Client: The target is a THAP-type domain-containing protein from the TACK group.

Target sequence: MGKISKGVTCSIKDCNEQAVRSISREEFEKSKSGLALKEDVKGRVYLCKKHYNEYKKAYRKNVWSLERFSR

Starting minibinder sequence: HNHQQEVQQLKKELKKMQKEFKKEVEENWKEISLEEFIEEMDEMDDILDELIKLQDDEETQKLMNMSDEIEEMYMRKNPEYGGFGFFQ

This is the structural model for those sequences.
């Protein structure tokens, strides 16, 4: 699980909350959450609690549900 | 205060849901379809969203960690679903 140290700010555009999780940009983009990233984001996406939960729900919907349909 | 009562009610409800569902995942994971799992996890995370809005404290963080633990447990028991990416 990608826990992070205190003081890192959420990577979502216009968000200034403290990040609580980090994930790869690749996995974030798979989720198709629709959340916009700040321009300086590179290989890691840092998420506050709110945006992490949005990411998880999107991931469950768009990655896991689509896997099921492709079978 | 109504705010404090609402927060405590939501925490109590979520803790109960997590305890019961964790036990079901531990003991009866084969009976839980992916669709059923997603629905339950989304419901619990909706309560977490409300707690984050109302009172984002250390206990709320612990509840979020438990939600992740339950999800990791289910996915470890069902590796064919390929869903561990968001934990990296």
């Amino acid at each position: 699980m990608g826990k992070i140290s205190k003081g890192v700010t959420c990577s979502i555009k216009d968000c200034n909350e403290q990040a609580v999780r980090s994930i790869s940009r690749e996995e974030f983009e798979k989720s198709k959450s629709g959340l916009a990233l700040k321009e300086d984001v590179k290989g890691r996406v840092y998420l506050c609690k709110k945006h992490y939960n949005e990411y998880k729900k999107a991931y469950r919907k768009n990655v896991w549900s689509l896997e099921r349909f492709s079978r | 205060h109504n705010h404090q009562q609402e927060v405590q009610q939501l925490k109590k409800e979520l803790k109960k849901m997590q305890k019961e569902f964790k036990k079901e995942v531990e003991e009866n994971w084969k009976e839980i379809s992916l669709e059923e799992f997603i629905e339950e996890m989304d419901e619990m995370d909706d309560i977490l969203d409300e707690l984050i809005k109302l009172q984002d404290d250390e206990e709320t963080q612990k509840l979020m960690n438990m939600s992740d633990e339950i999800e990791e447990m289910y996915m470890r028991k069902n590796p064919e679903y390929g869903g561990f990416g968001f934990f990296q």

Consultant: All the structures and outcomes here are computed predictions, not experimental measurements.

Client: What does I to E at position 52 of the binder do?

Consultant: I52, in helix 2, rests against target K49. The mutant scores far below the starting design, and the model cannot place it reliably. A charge opposite to lysine's is apparently no substitute for isoleucine's hydrophobic packing.

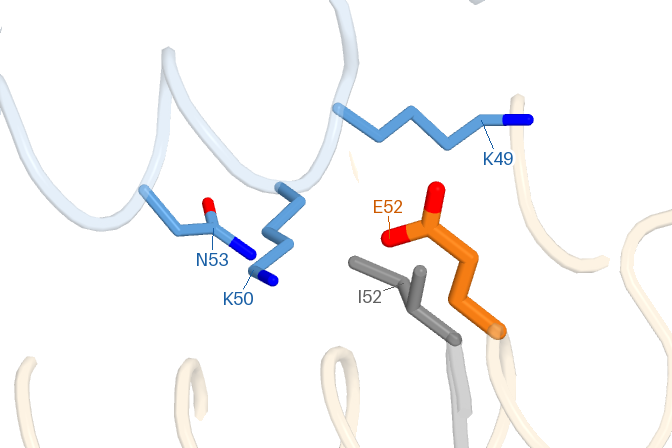
I to E at position 52, with the old side chain gray, the new one orange, and target K49, K50 and N53 blue. Dashes in these pictures mark polar contacts in a single prediction; only those that persist from model to model count as bonds in the text.

Client: How about E to Q at position 35, D to L at position 49 and G to H at position 85?

Consultant: E35 forms a salt bridge with target R68, D49 bonds to target N53 and K57, and loop residue G85 only grazes the target. This is a large predicted loss. L49 lies against target K50, while Q35 and H85 make no lasting contact. Losing D49's polar bonds may be responsible, though that substitution is not isolated.

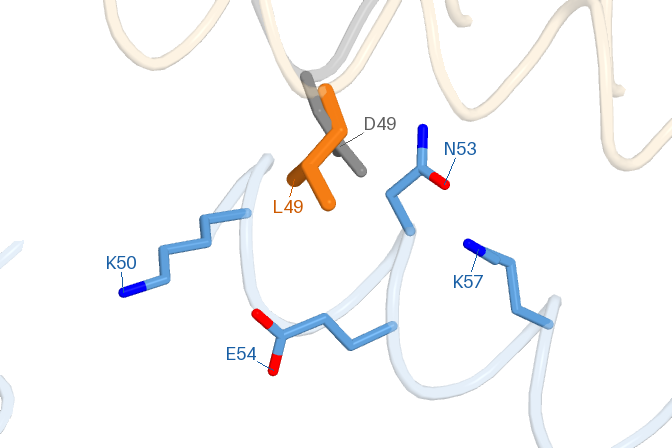
D to L at position 49, with target K50, N53, E54 and K57.

Client: And I to T at position 52, M to W at position 64 and S to R at position 67?

Consultant: I52 touches target K49; in helix 3, M64 meets target K49 and Y52, and S67 brushes target K56. The mutant is far less likely to bind, by the model, and has no dependable placement. Altered packing or added positive charge near lysines could be to blame.

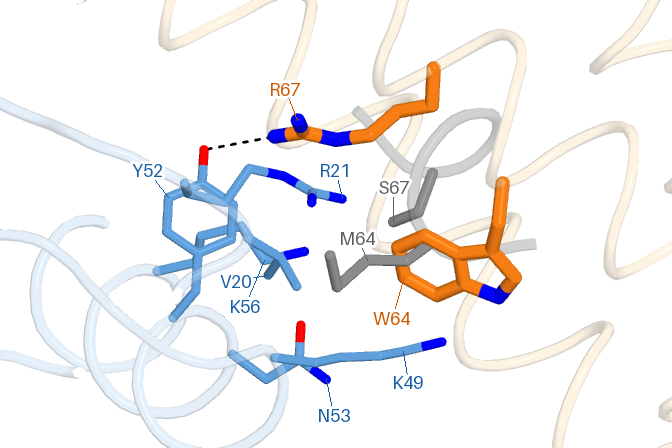
M to W at position 64 and S to R at position 67, with target residues including K49, Y52 and K56.

Client: What about D to E at position 45, Q to M at position 61 and G to Q at position 83?

Consultant: D45 pairs with target K56 and R60, Q61 hydrogen-bonds to target K49, and G83 skims target Y59 and W64. The mutant is inferior by the score. E45 keeps both salt bridges, M61 touches target V20 and K49 without the hydrogen bond, and Q83 remains peripheral. These contacts offer no clear explanation.

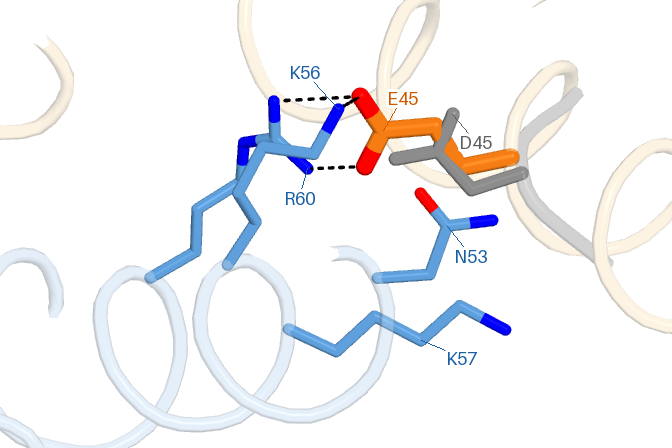
D to E at position 45, with target N53, K56, K57 and R60.

Client: What happens with E to D at position 35?

Consultant: E35 reaches from helix 2 to target R68. The mutant scores about level with the parent sequence, still the starting design. The shorter D35 loses the salt bridge, which suggests that it contributes little.

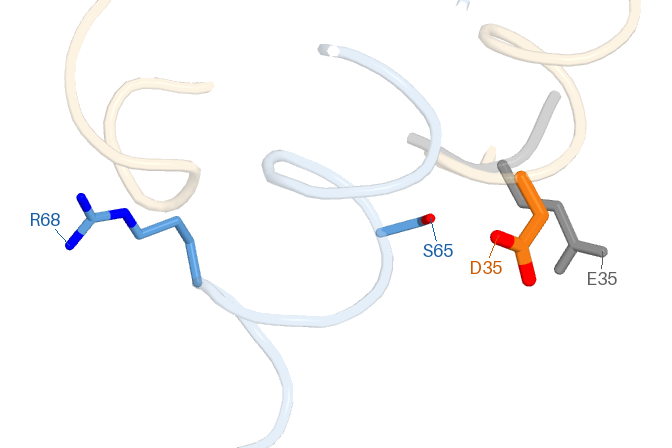
E to D at position 35, with target S65 and R68.

Client: And E to Y at position 35?

Consultant: This replaces the same partner of target R68 with an aromatic ring. There is essentially no predicted change. Y35 leans on target F69, seemingly without net benefit.

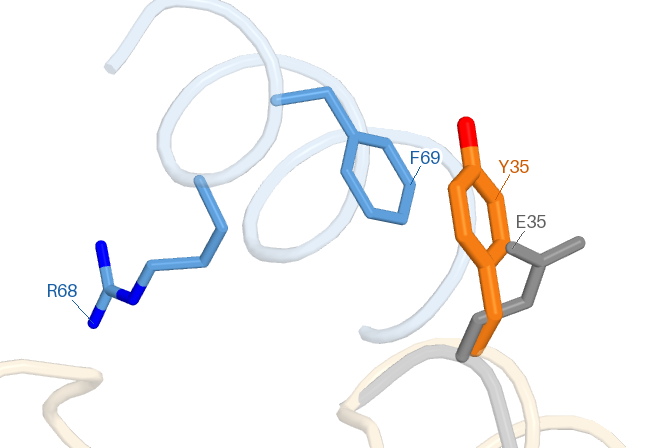
E to Y at position 35, with target R68 and F69.

Client: How about D to N at position 68, E to F at position 72 and F to S at position 86?

Consultant: D68, in helix 3, bridges target R21 and K56 and hydrogen-bonds to target Y52. E72 hardly reaches target M1, while loop residue F86 nestles among target Y55, K56, Y59 and W64. The predicted loss is large, and no reliable complex emerges. Removing both a well-connected charge and an aromatic anchor is the likely cause, though their shares are unknown.

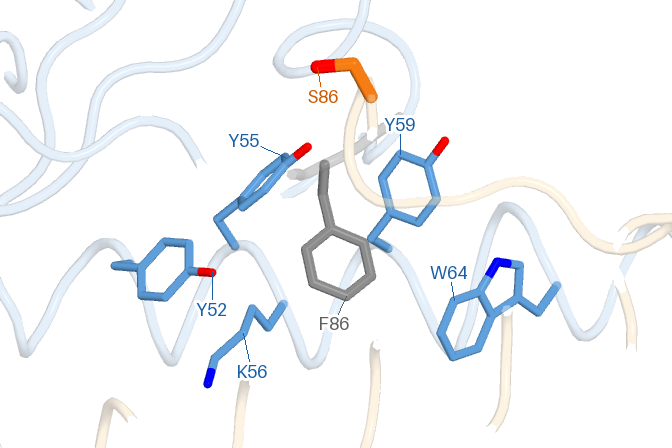
F to S at position 86, overlaid on the parent sequence's pose, with target Y52, Y55, K56, Y59 and W64.

Client: What of D to N at position 56, E to D at position 58 and T to V at position 60?

Consultant: Loop residue D56 forms a salt bridge with target K49; the other two have no stable target partner. The mutant is about as likely to bind, by the model. N56 hydrogen-bonds to that lysine and V60 packs against it, perhaps offsetting the lost charge.

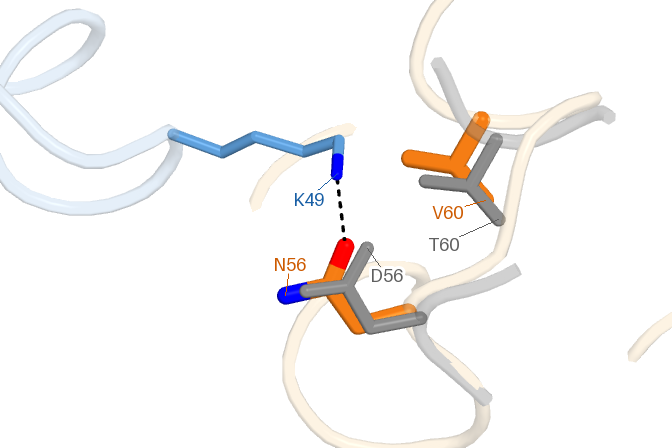
D to N at position 56 and T to V at position 60, with target K49.

Client: And E to G at position 35?

Consultant: This removes the side chain that pairs with target R68. The score hardly moves. G35 holds no target contact, again suggesting a dispensable salt bridge.

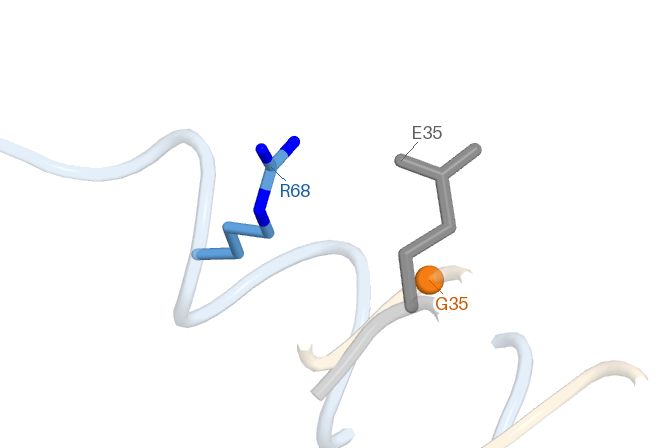
E to G at position 35, with target R68.

Client: What does I to F at position 52 do?

Consultant: It enlarges the residue lying against target K49. The mutant scores below the parent sequence. F52 still touches that lysine, so shape probably matters as well as hydrophobicity.

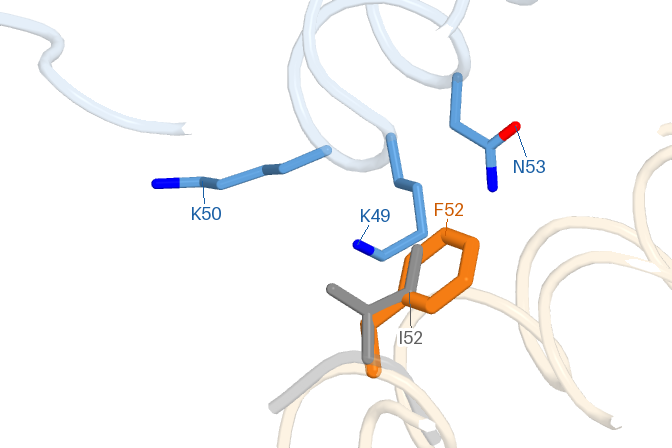
I to F at position 52, with target K49, K50 and N53.

Client: How about F to D at position 37, D to E at position 45 and D to P at position 46?

Consultant: All lie in helix 2, where F37 touches target W64, D45 pairs with target K56 and R60, and D46 with target K57. The mutant is far inferior by the score, and its placement is uncertain. Proline may disrupt the helix, and aspartate is a poor match for tryptophan's ring.

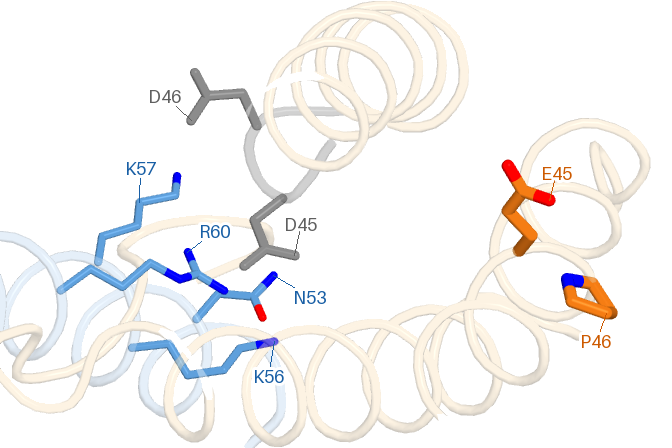
D to E at position 45 and D to P at position 46, overlaid on the parent sequence's pose, with target N53, K56, K57 and R60.

Client: And D to R at position 46, L to R at position 48 and M to F at position 64?

Consultant: D46 pairs with target K57, L48 grazes target N53, and M64 meets target K49 and Y52. By the model, this mutant is much less likely to bind, with no trustworthy pose. The lysine-rich target helix may repel the arginines, although F64 could also contribute.

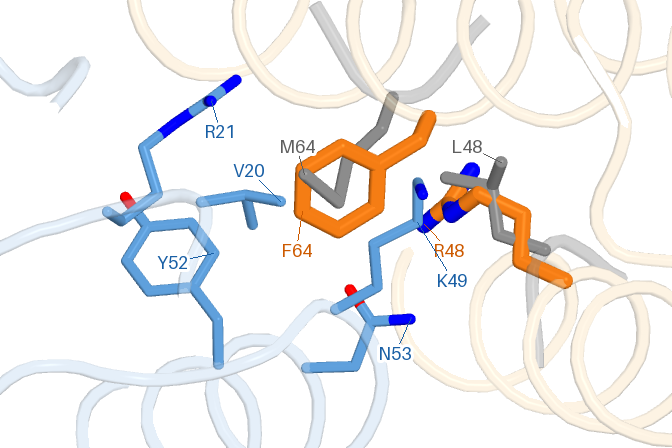
M to F at position 64 and L to R at position 48, with target V20, R21, K49, Y52 and N53.

Client: What about Q to L at position 61?

Consultant: Q61, in helix 3, lies against target K49 and hydrogen-bonds to it. This is a predicted gain, and the mutant becomes the parent sequence. L61 packs against target V20 as well as K49, plausibly a better hydrophobic match. Methionine also reaches both in the earlier, lower-scoring mutant, so either leucine fits better or the accompanying substitutions there mask a benefit.

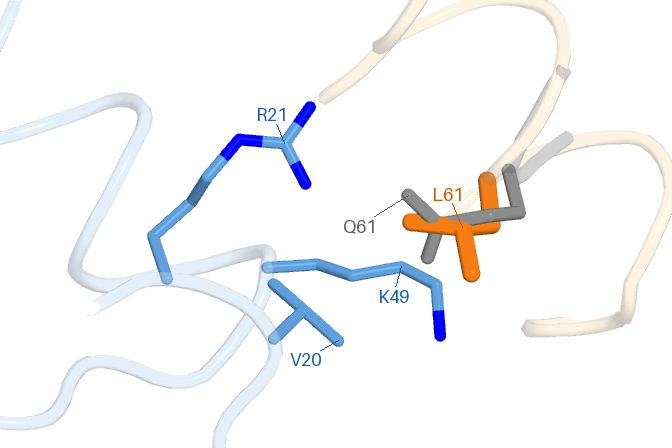
Q to L at position 61, with target V20, R21 and K49.

Client: And L to S at position 48, D to G at position 57 and Y to I at position 81?

Consultant: Their contacts are faint: L48 with target N53, loop residue D57 with target K49, and loop residue Y81 with target W64 and R68. The mutant scores above the parent sequence, so all three substitutions carry forward. S48 hydrogen-bonds to target N53, I81 packs against target W64, and G57 stays marginal. Either new contact might help, even though L61 loses touch with target K49 and M64 with target Y52.

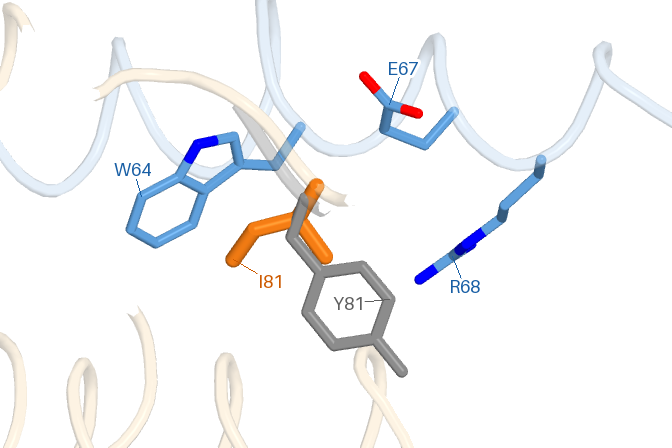
Y to I at position 81, with target W64, E67 and R68.

Client: What does D to N at position 45 do?

Consultant: D45 touches target N53 and forms salt bridges with target K56 and R60. The mutant is less likely to bind, by the model. N45 hydrogen-bonds to the backbone of target N53 and touches target K57, but both bridges vanish, as do those of binder D49 and D56. Since the size is similar, the negative charge probably matters.

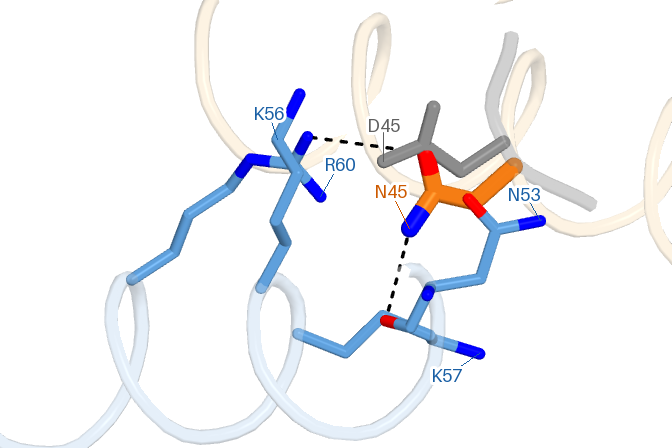
D to N at position 45, with target N53, K56, K57 and R60.

Client: How about E to D at position 35, I to D at position 52 and I to Y at position 81?

Consultant: E35 now has no lasting target contact, I52 rests on target K49, and I81 on target W64. The mutant scores far below the parent sequence. D35 and D52 form salt bridges with target R68 and K49 respectively, but Y81 only brushes the target, and D49 loses its bridge to target K57. Given the glutamate result, an acid at position 52 is the main suspect, though restoring Y81 may add to the loss.

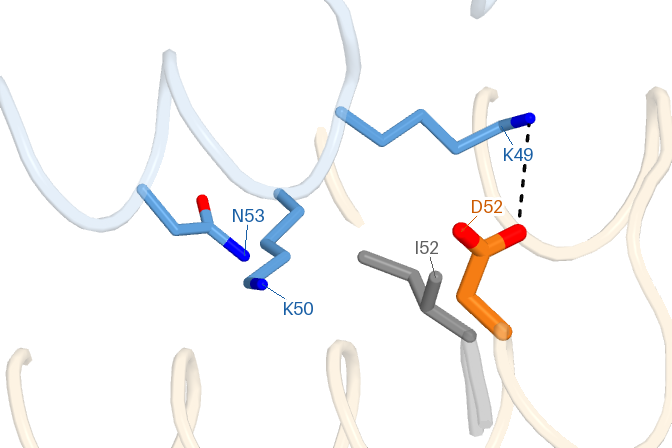
I to D at position 52, with target K49, K50 and N53.

Client: And L to V at position 61?

Consultant: L61 sits against target V20. The mutant is roughly equal by the score, and the parent sequence stays. V61 touches target K49 instead, perhaps trading one hydrophobic contact for a comparable one.

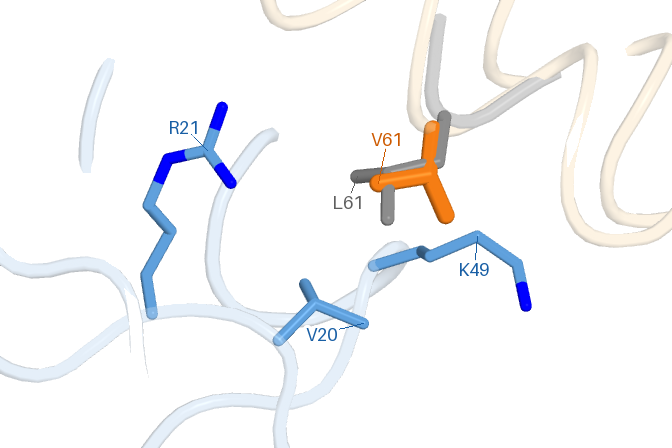
L to V at position 61, with target V20, R21 and K49.

Client: Which design is best overall?

Consultant: It combines L to S at position 48, D to G at position 57, Q to L at position 61 and Y to I at position 81. It scores far above the start, with a confidently predicted interface.

Final sequence: HNHQQEVQQLKKELKKMQKEFKKEVEENWKEISLEEFIEEMDEMDDISDELIKLQDGEETLKLMNMSDEIEEMYMRKNPEIGGFGFFQ

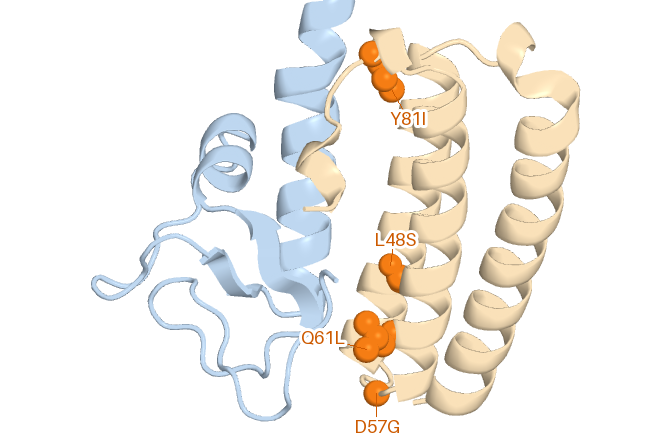
The final complex, with the target pale blue, the binder pale orange, and side chains that differ from the start as orange spheres.

Client: What does this target want from a binder?

Consultant: The predictions favor acidic side chains facing its basic surface: binder D42, D45, D46, D49, D68 and E71 pair with the patch formed by target R21, K56, K57 and R60. Only D45 has support from a single substitution.

They also favor hydrophobic packing on either side. Binder L34, F37, I38, M75, I81 and F86 surround target W64, binder I52 and M64 meet target K49, and leucine or valine suits binder position 61. A small polar residue at binder position 48 can bond to target N53, though its separate value is unknown. Binder position 35 tolerates varied side chains.

The predictions argue against acids or a bulky ring at binder position 52, and against neutralizing D45. Less certainly, because the evidence comes from combined substitutions, they disfavor arginines facing the target's lysines, proline within helix 2, and removing binder F37, D49, D68 or F86.